The starting design was a 76-residue minibinder against a bacterial S-adenosylmethionine decarboxylase proenzyme.

Target: MAEDVQHKHLIVRAEVSEPPKDKLDTKIWMMELIENIGMKLLKGPYAEYVTKEGNKGVTCVAIIETSHLAMHVWDEVDPALLQLDVYTCGPLDPQLVFSAMQVWKPVKIEWKFLDREYNLKQLDANPFPSPGGP

Starting design: GDAERFLADLIARLDDEEYVRLIFRGKKALRARGYEDSDWTTEDYLEVAVEDARSRGAKTASEVVEALRELIREDR

The two are predicted to dock like this:
Amino acid sequence: MAEDVQHKHLIVRAEVSEPPKDKLDTKIWMMELIENIGMKLLKGPYAEYVTKEGNKGVTCVAIIETSHLAMHVWDEVDPALLQLDVYTCGPLDPQLVFSAMQVWKPVKIEWKFLDREYNLKQLDANPFPSPGGP
Amino acid sequence: GDAERFLADLIARLDDEEYVRLIFRGKKALRARGYEDSDWTTEDYLEVAVEDARSRGAKTASEVVEALRELIREDR
Repeated sequence: MAEDVQHKHLIVRAEVSEPPKDKLDTKIWMMELIENIGMKLLKGPYAEYVTKEGNKGVTCVAIIETSHLAMHVWDEVDPALLQLDVYTCGPLDPQLVFSAMQVWKPVKIEWKFLDREYNLKQLDANPFPSPGGP
Repeated sequence: GDAERFLADLIARLDDEEYVRLIFRGKKALRARGYEDSDWTTEDYLEVAVEDARSRGAKTASEVVEALRELIREDR
């Protein structure tokens, strides 16, 4: 078994005042985050802007070695709803993710940080919804 | 100007994935030079990435595209 393999998962729900909308800009953002958290991009990122009324927003996903990132935005409300999954097979510093999100001017960030190796153990979380987070 | 025409011709030759990776390389290069993030434009990122291709001998838009494609493969 690989002794250095981890199973870290950061789950984020955010409300942002300046959401991403452009699929190319969103892909660039995700590539930068992947590099900054120390992961290797394997496939993508893939992004689309969903145009269905009531469900409009950008979606972006990436396959990394050996995990994934996924982001979904609902931009018909202000502040926009942003959902972000960051799952890594190595160490993950959630602050790097929150810092990257600042470009979207979050007014609320709710999150849970899990060790998924056994029992889906919660390592940390925002115990209350907070303005602006972290 | 001639620089603006060159960038437009370059962009027309790139697909979305190539464009995204080119911009990403430009951002990384500017950060390595110590520039502040908020000062950069998309044109700045493109020019920096093109500069890398030109330092390798590329002269025309076609040569720049080929050099950038090679650089993208090397990053994998």

Every structure and change in binding described here was computed, not measured.

The binder lay against a target helix through its own helix 2. Binder D16, Y19, V20 and I23 covered a patch formed by target L24, K27 and I28, while binder F24 rested on target M31, E32 and E35. Binder R21 touched target M31 and hydrogen-bonded to the backbone of target G44. Salt bridges joined binder K27 and R31 to target E32, and binder K28 to target E35.

The first design carried the binder swaps R21->K/F24->L/R31->M, and its predicted binding was weaker than that of the start. It could not be placed reliably on the target. Shrinking the aromatic side chain and replacing two interface arginines may each have cost something, and the start remained the running best.

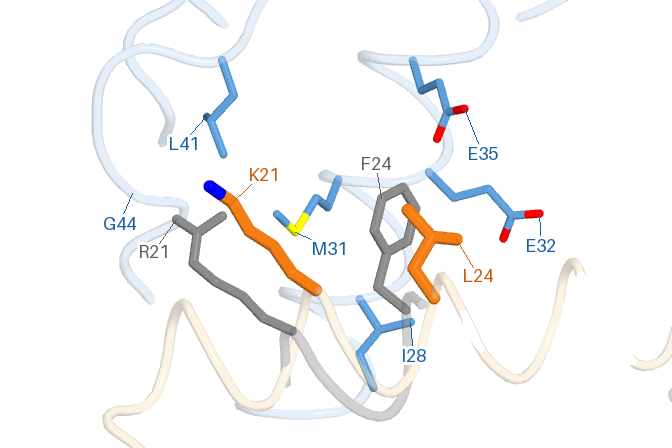
Binder F24->L and R21->K near target M31, E32 and G44, with old side chains gray, new ones orange and target residues blue. Throughout, dashed lines are the polar contacts of just the one model drawn; a bond that most other predictions lack is treated as absent in the text.

The sequence containing V20->Y/F24->N was predicted to bind more loosely. Its placement was uncertain, but tyrosine may have crowded the space beside target L24, K27 and I28, and polar asparagine would be a poor substitute for a ring against target M31.

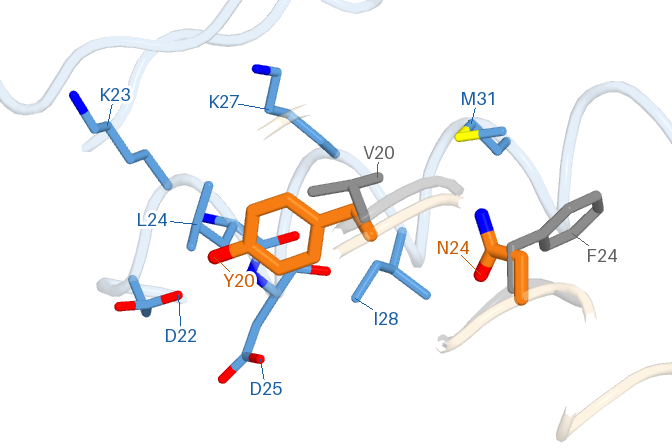
Binder V20->Y/F24->N laid onto the earlier pose, beside target L24, K27, I28 and M31.

Compared with the running best, D16->E/K28->D produced looser computed binding. No dependable structure emerged, although turning binder K28 into an acid would be expected to replace its attraction to target E35 with repulsion.

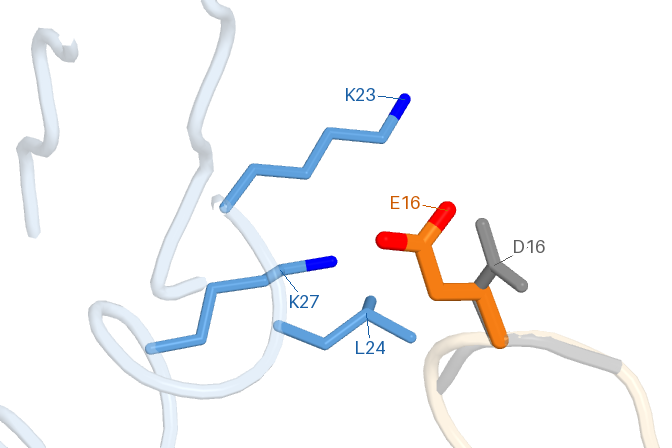
Binder D16->E superimposed on the earlier pose, near target K23, L24 and K27.

In predicted binding, V20->S was an improvement, and it was kept. Valine had touched target L24, K27 and I28, whereas serine touched only K27. Binder E17 gained packing and a backbone hydrogen bond at target G44, and binder R21 moved from target M31 to L41. Binder D16 lost contact with target L24, as did binder F24 with target E35. The smaller side chain may have let helix 2 settle toward the target's loop.

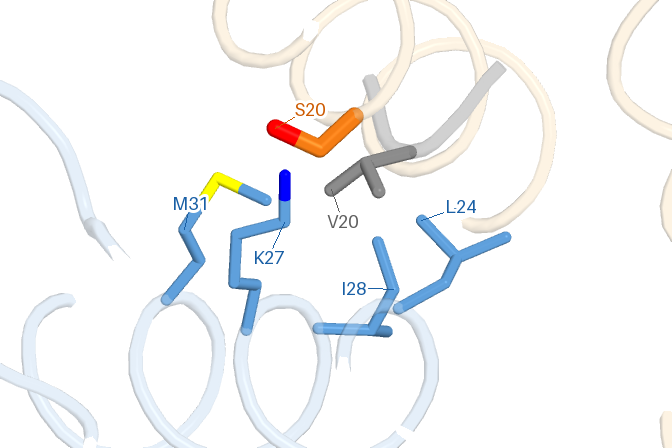
Binder V20->S among target L24, K27, I28 and M31.

Next, I23->V/T42->V raised modelled binding, and both swaps were carried forward. Binder V23 still lay against target I28, while V42, on helix 3, rested on target L24, which threonine had only grazed. Trading a hydroxyl for a methyl plausibly suited that leucine, though neither swap was tried alone.

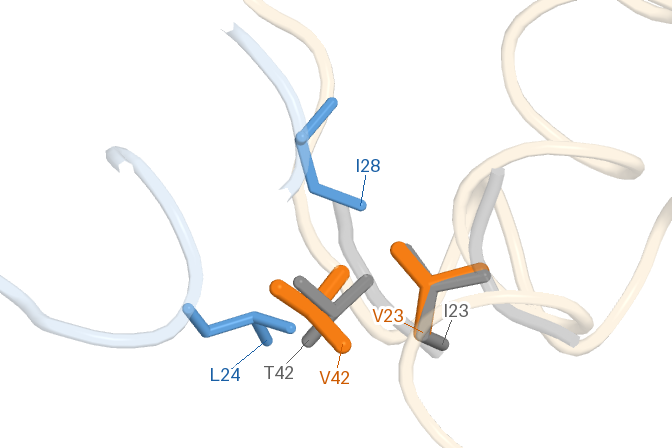
Binder I23->V/T42->V with target L24 and I28.

For Y19->L/S20->D/R21->N, predicted binding was far weaker than that of the running best. The replaced residues had contacted target L24, K27 and L41, respectively. With three neighbouring contacts altered and no trustworthy pose, the loss could not be pinned on any one.

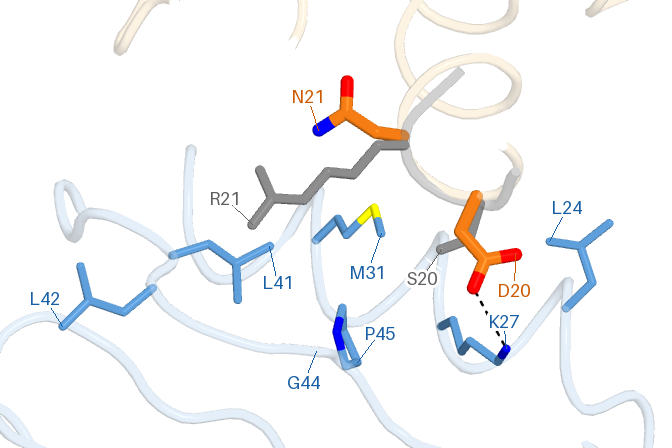
Binder S20->D and R21->N near target K27, L41 and G44.

With E17->K/R21->E, the binder was computed to hold the target much more loosely. Both swaps reversed charges facing the target's loop at G44 and L41. The new arrangement was unresolved, so disruption of those contacts was only an inference.

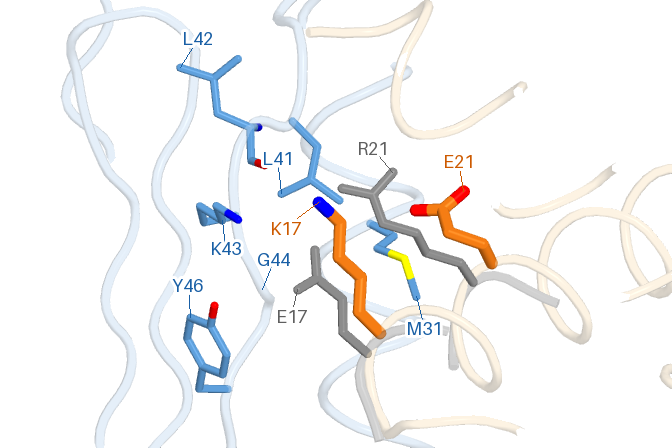
Binder E17->K/R21->E laid onto the earlier pose, by target L41, K43, G44 and Y46.

E17->Y produced far looser predicted binding. Tyrosine still touched target G44 but lost the hydrogen bond to its backbone, and new packing between binder K28 and target E35 did not compensate. This suggested that the loop needed a well-placed polar partner more than bulk.

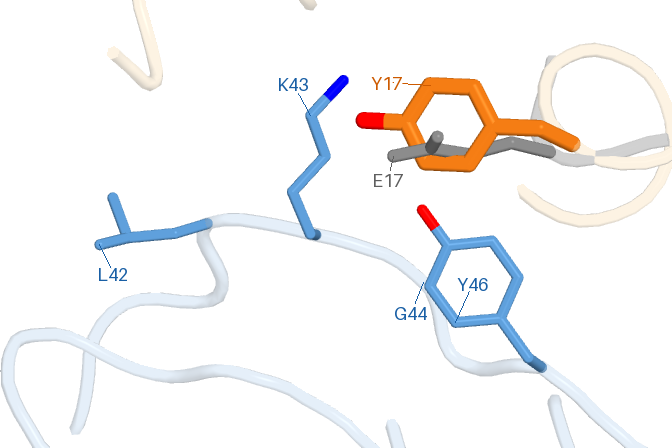
Binder E17->Y beside target K43, G44 and Y46.

Y19->H was neither a clear gain nor a clear loss in modelled binding, and was not kept. Histidine only brushed target L24, where tyrosine had made fuller contact, implying that this contact contributed little.

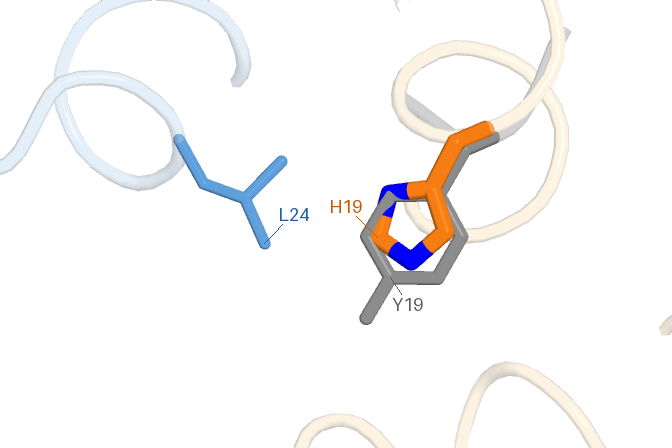
Binder Y19->H next to target L24.

F24->W/K28->N sharply lowered predicted binding. Tryptophan retained target I28 and M31 but exchanged E32 for E35. Asparagine reduced the salt bridge with target E35 to a hydrogen bond, although binder R31 gained a bridge there. The bulkier ring, the lost positive charge or both could have been responsible.

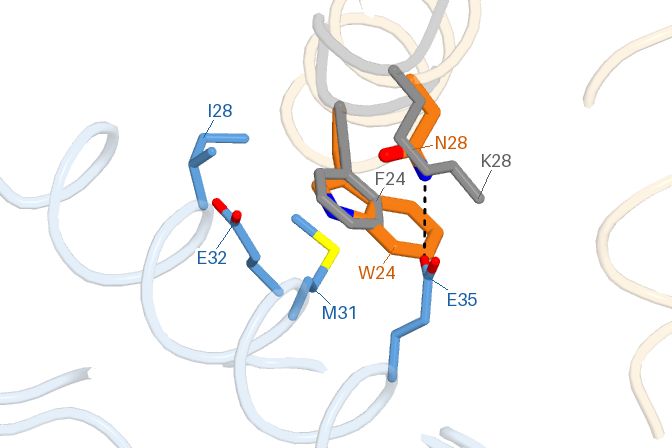
Binder F24->W/K28->N with target I28, M31, E32 and E35.

The E17->D/V42->E design had weaker computed binding than the running best. The shorter aspartate lost target G44 and merely skimmed target K27 and P45, while a salt bridge that binder D16 had by then formed with target K27 disappeared. Binder E42 still met target L24, but set a charge against a hydrophobic side chain. Both reach and polarity may have mattered.

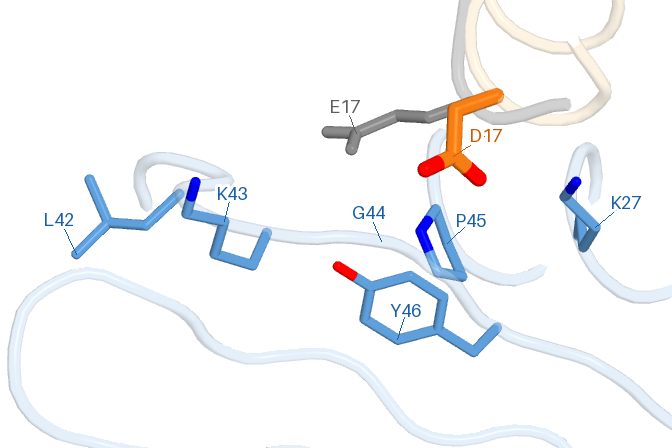
Binder E17->D near target K27, G44, P45 and Y46.

The sequence containing D16->Y/R21->L/D75->A was predicted to bind far less tightly, and its position on the target was unclear. Tyrosine could not preserve the salt bridge to target K27, and leucine lacked arginine's reach toward target L41. Binder D75, in a loop, had bonded to target K40 through its backbone, making that swap harder to interpret.

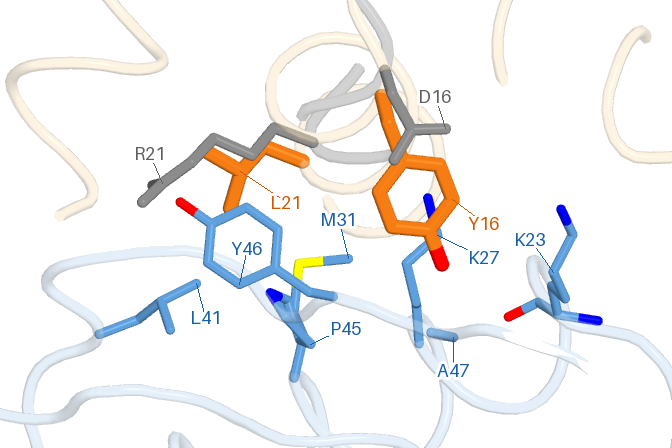
Binder R21->L and D16->Y overlaid on the earlier pose, near target K27, M31 and L41.

R13->L/S55->E/D75->G produced tighter modelled binding and became the running best. Binder positions 13 and 55, on helices 1 and 3, had no lasting target contact before or after. Glycine at 75 lost the hydrogen bond to target K40 and scarcely reached it. The contacts did not explain the gain.

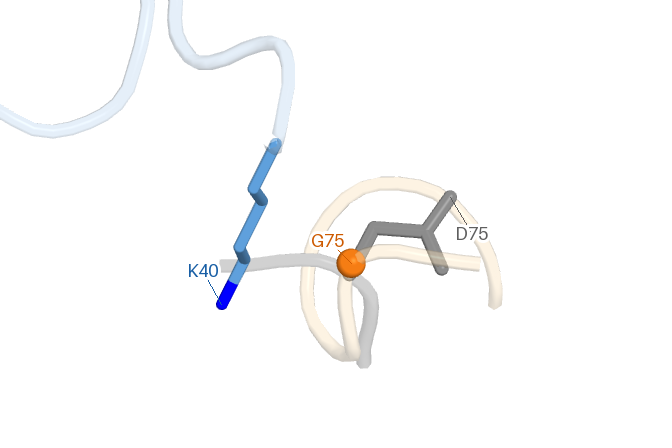
Binder D75->G beside target K40.

In predicted binding, A3->R was roughly level with the running best, and it was left behind. Neither side chain at this helix 1 position engaged the target. Elsewhere, binder E17 gained contact with target Y46 and binder R21 bonded to the backbone of target G44, without evident benefit.

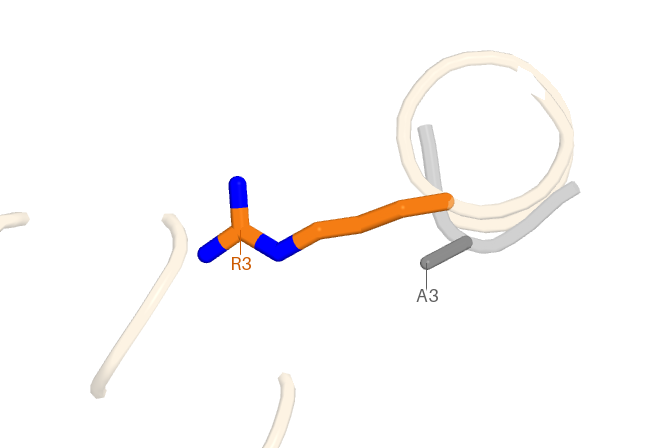
Binder A3->R, with no target residue close enough to draw.

A67->L kept computed binding about steady and was not adopted. Neither alanine nor leucine at this helix 4 position made persistent contact with the target.

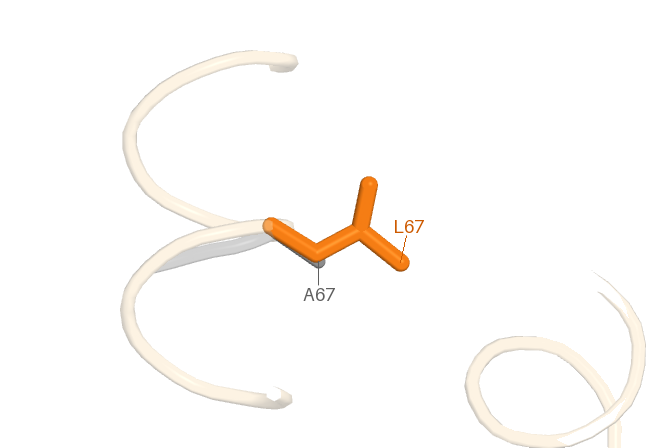
Binder A67->L, with no target residue within drawing range.

For Y19->L/K28->I/V42->L, binding was predicted to be much weaker. No reliable pose was available, but isoleucine could not keep the salt bridge to target E35, and both leucines replaced side chains that had fitted against target L24.

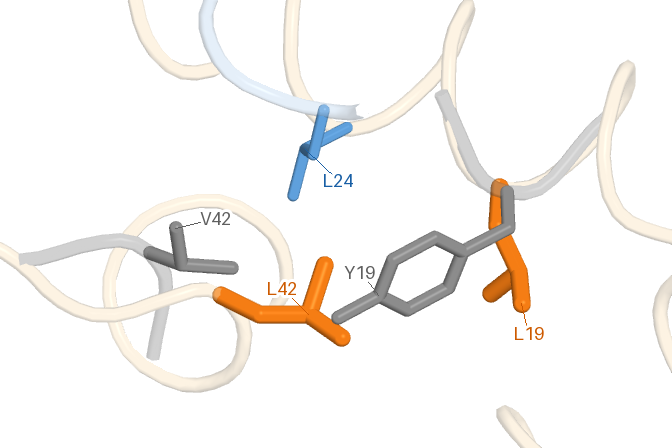
Binder V42->L and Y19->L around target L24.

The sequence containing L10->V/A67->L was predicted to bind more tightly, and both swaps were kept. Neither position held a target contact, but binder R21 gained a hydrogen bond to the backbone of target G44, and binder Y19 left target L24. Since A67->L alone had changed little, L10->V on helix 1 probably mattered, alone or with its partner, perhaps by adjusting the binder's internal packing.

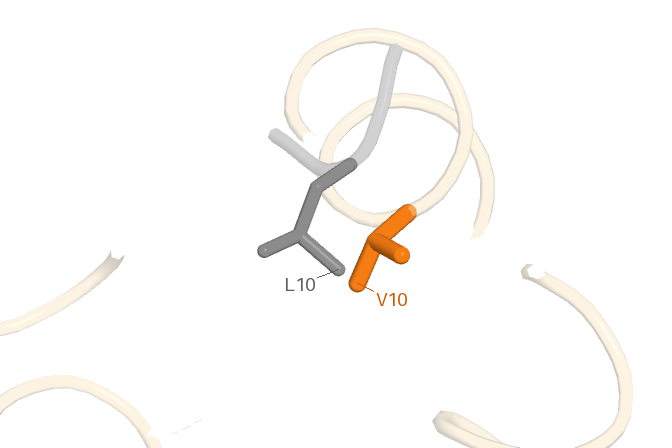
Binder L10->V, with no target residue near enough to show.

I11->L/D37->V was a step backward in predicted binding and was discarded. These helix 1 and loop positions also lacked steady target contacts. Binder Y19 regained target L24, but binder R21 lost a hydrogen bond to the backbone of target L42 and binder F24 lost target I28, suggesting an indirect shift of helix 2.

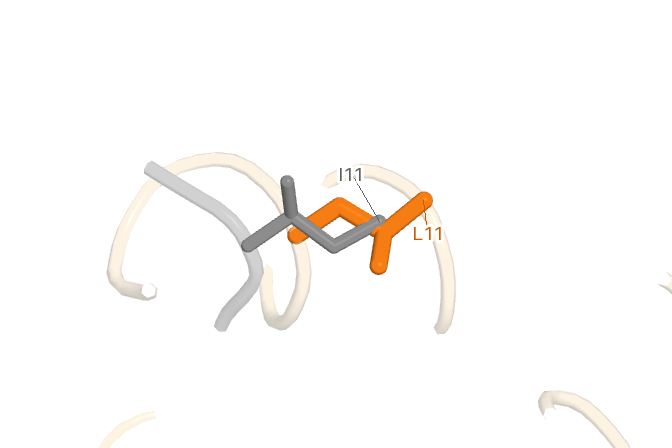
Binder I11->L, with no target residue close enough to appear.

The overall best design combined L10->V/R13->L/V20->S/I23->V/T42->V/S55->E/A67->L/D75->G. Its predicted binding was far stronger than that of the start, and its interface was modelled with confidence.

Final design: GDAERFLADVIALLDDEEYSRLVFRGKKALRARGYEDSDWTVEDYLEVAVEDARERGAKTASEVVELLRELIREGR

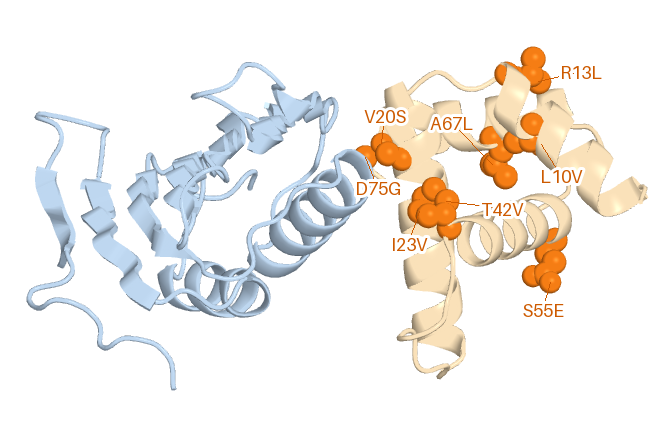
The final complex, with the target pale blue, the binder pale orange and side chains that differ from the start as orange spheres.

Against the target's hydrophobic L24, I28 and M31, the predictions favored compact valines at binder positions 42 and 23 and phenylalanine at 24. Around that patch they favored complementary charges, pairing binder D16 with target K27, binder K28 with target E35, and binder R31 with target E32. A small serine suited binder position 20. At the target's loop they favored long, hydrogen-bonding side chains: binder E17 reached target G44 and the nearby Y46, and binder R21 rested on target L41 while bonding to the backbone of target L42 and G44.

The clearest thing to avoid was tyrosine in place of binder E17. The predictions also disfavored every design that replaced binder D16, R21, F24 or K28, and those with tyrosine or aspartate at 20, aspartate or lysine at 17, or glutamate or leucine at 42, although those swaps always came with others. They favored keeping the charged and aromatic anchors, with small side chains fitted between them.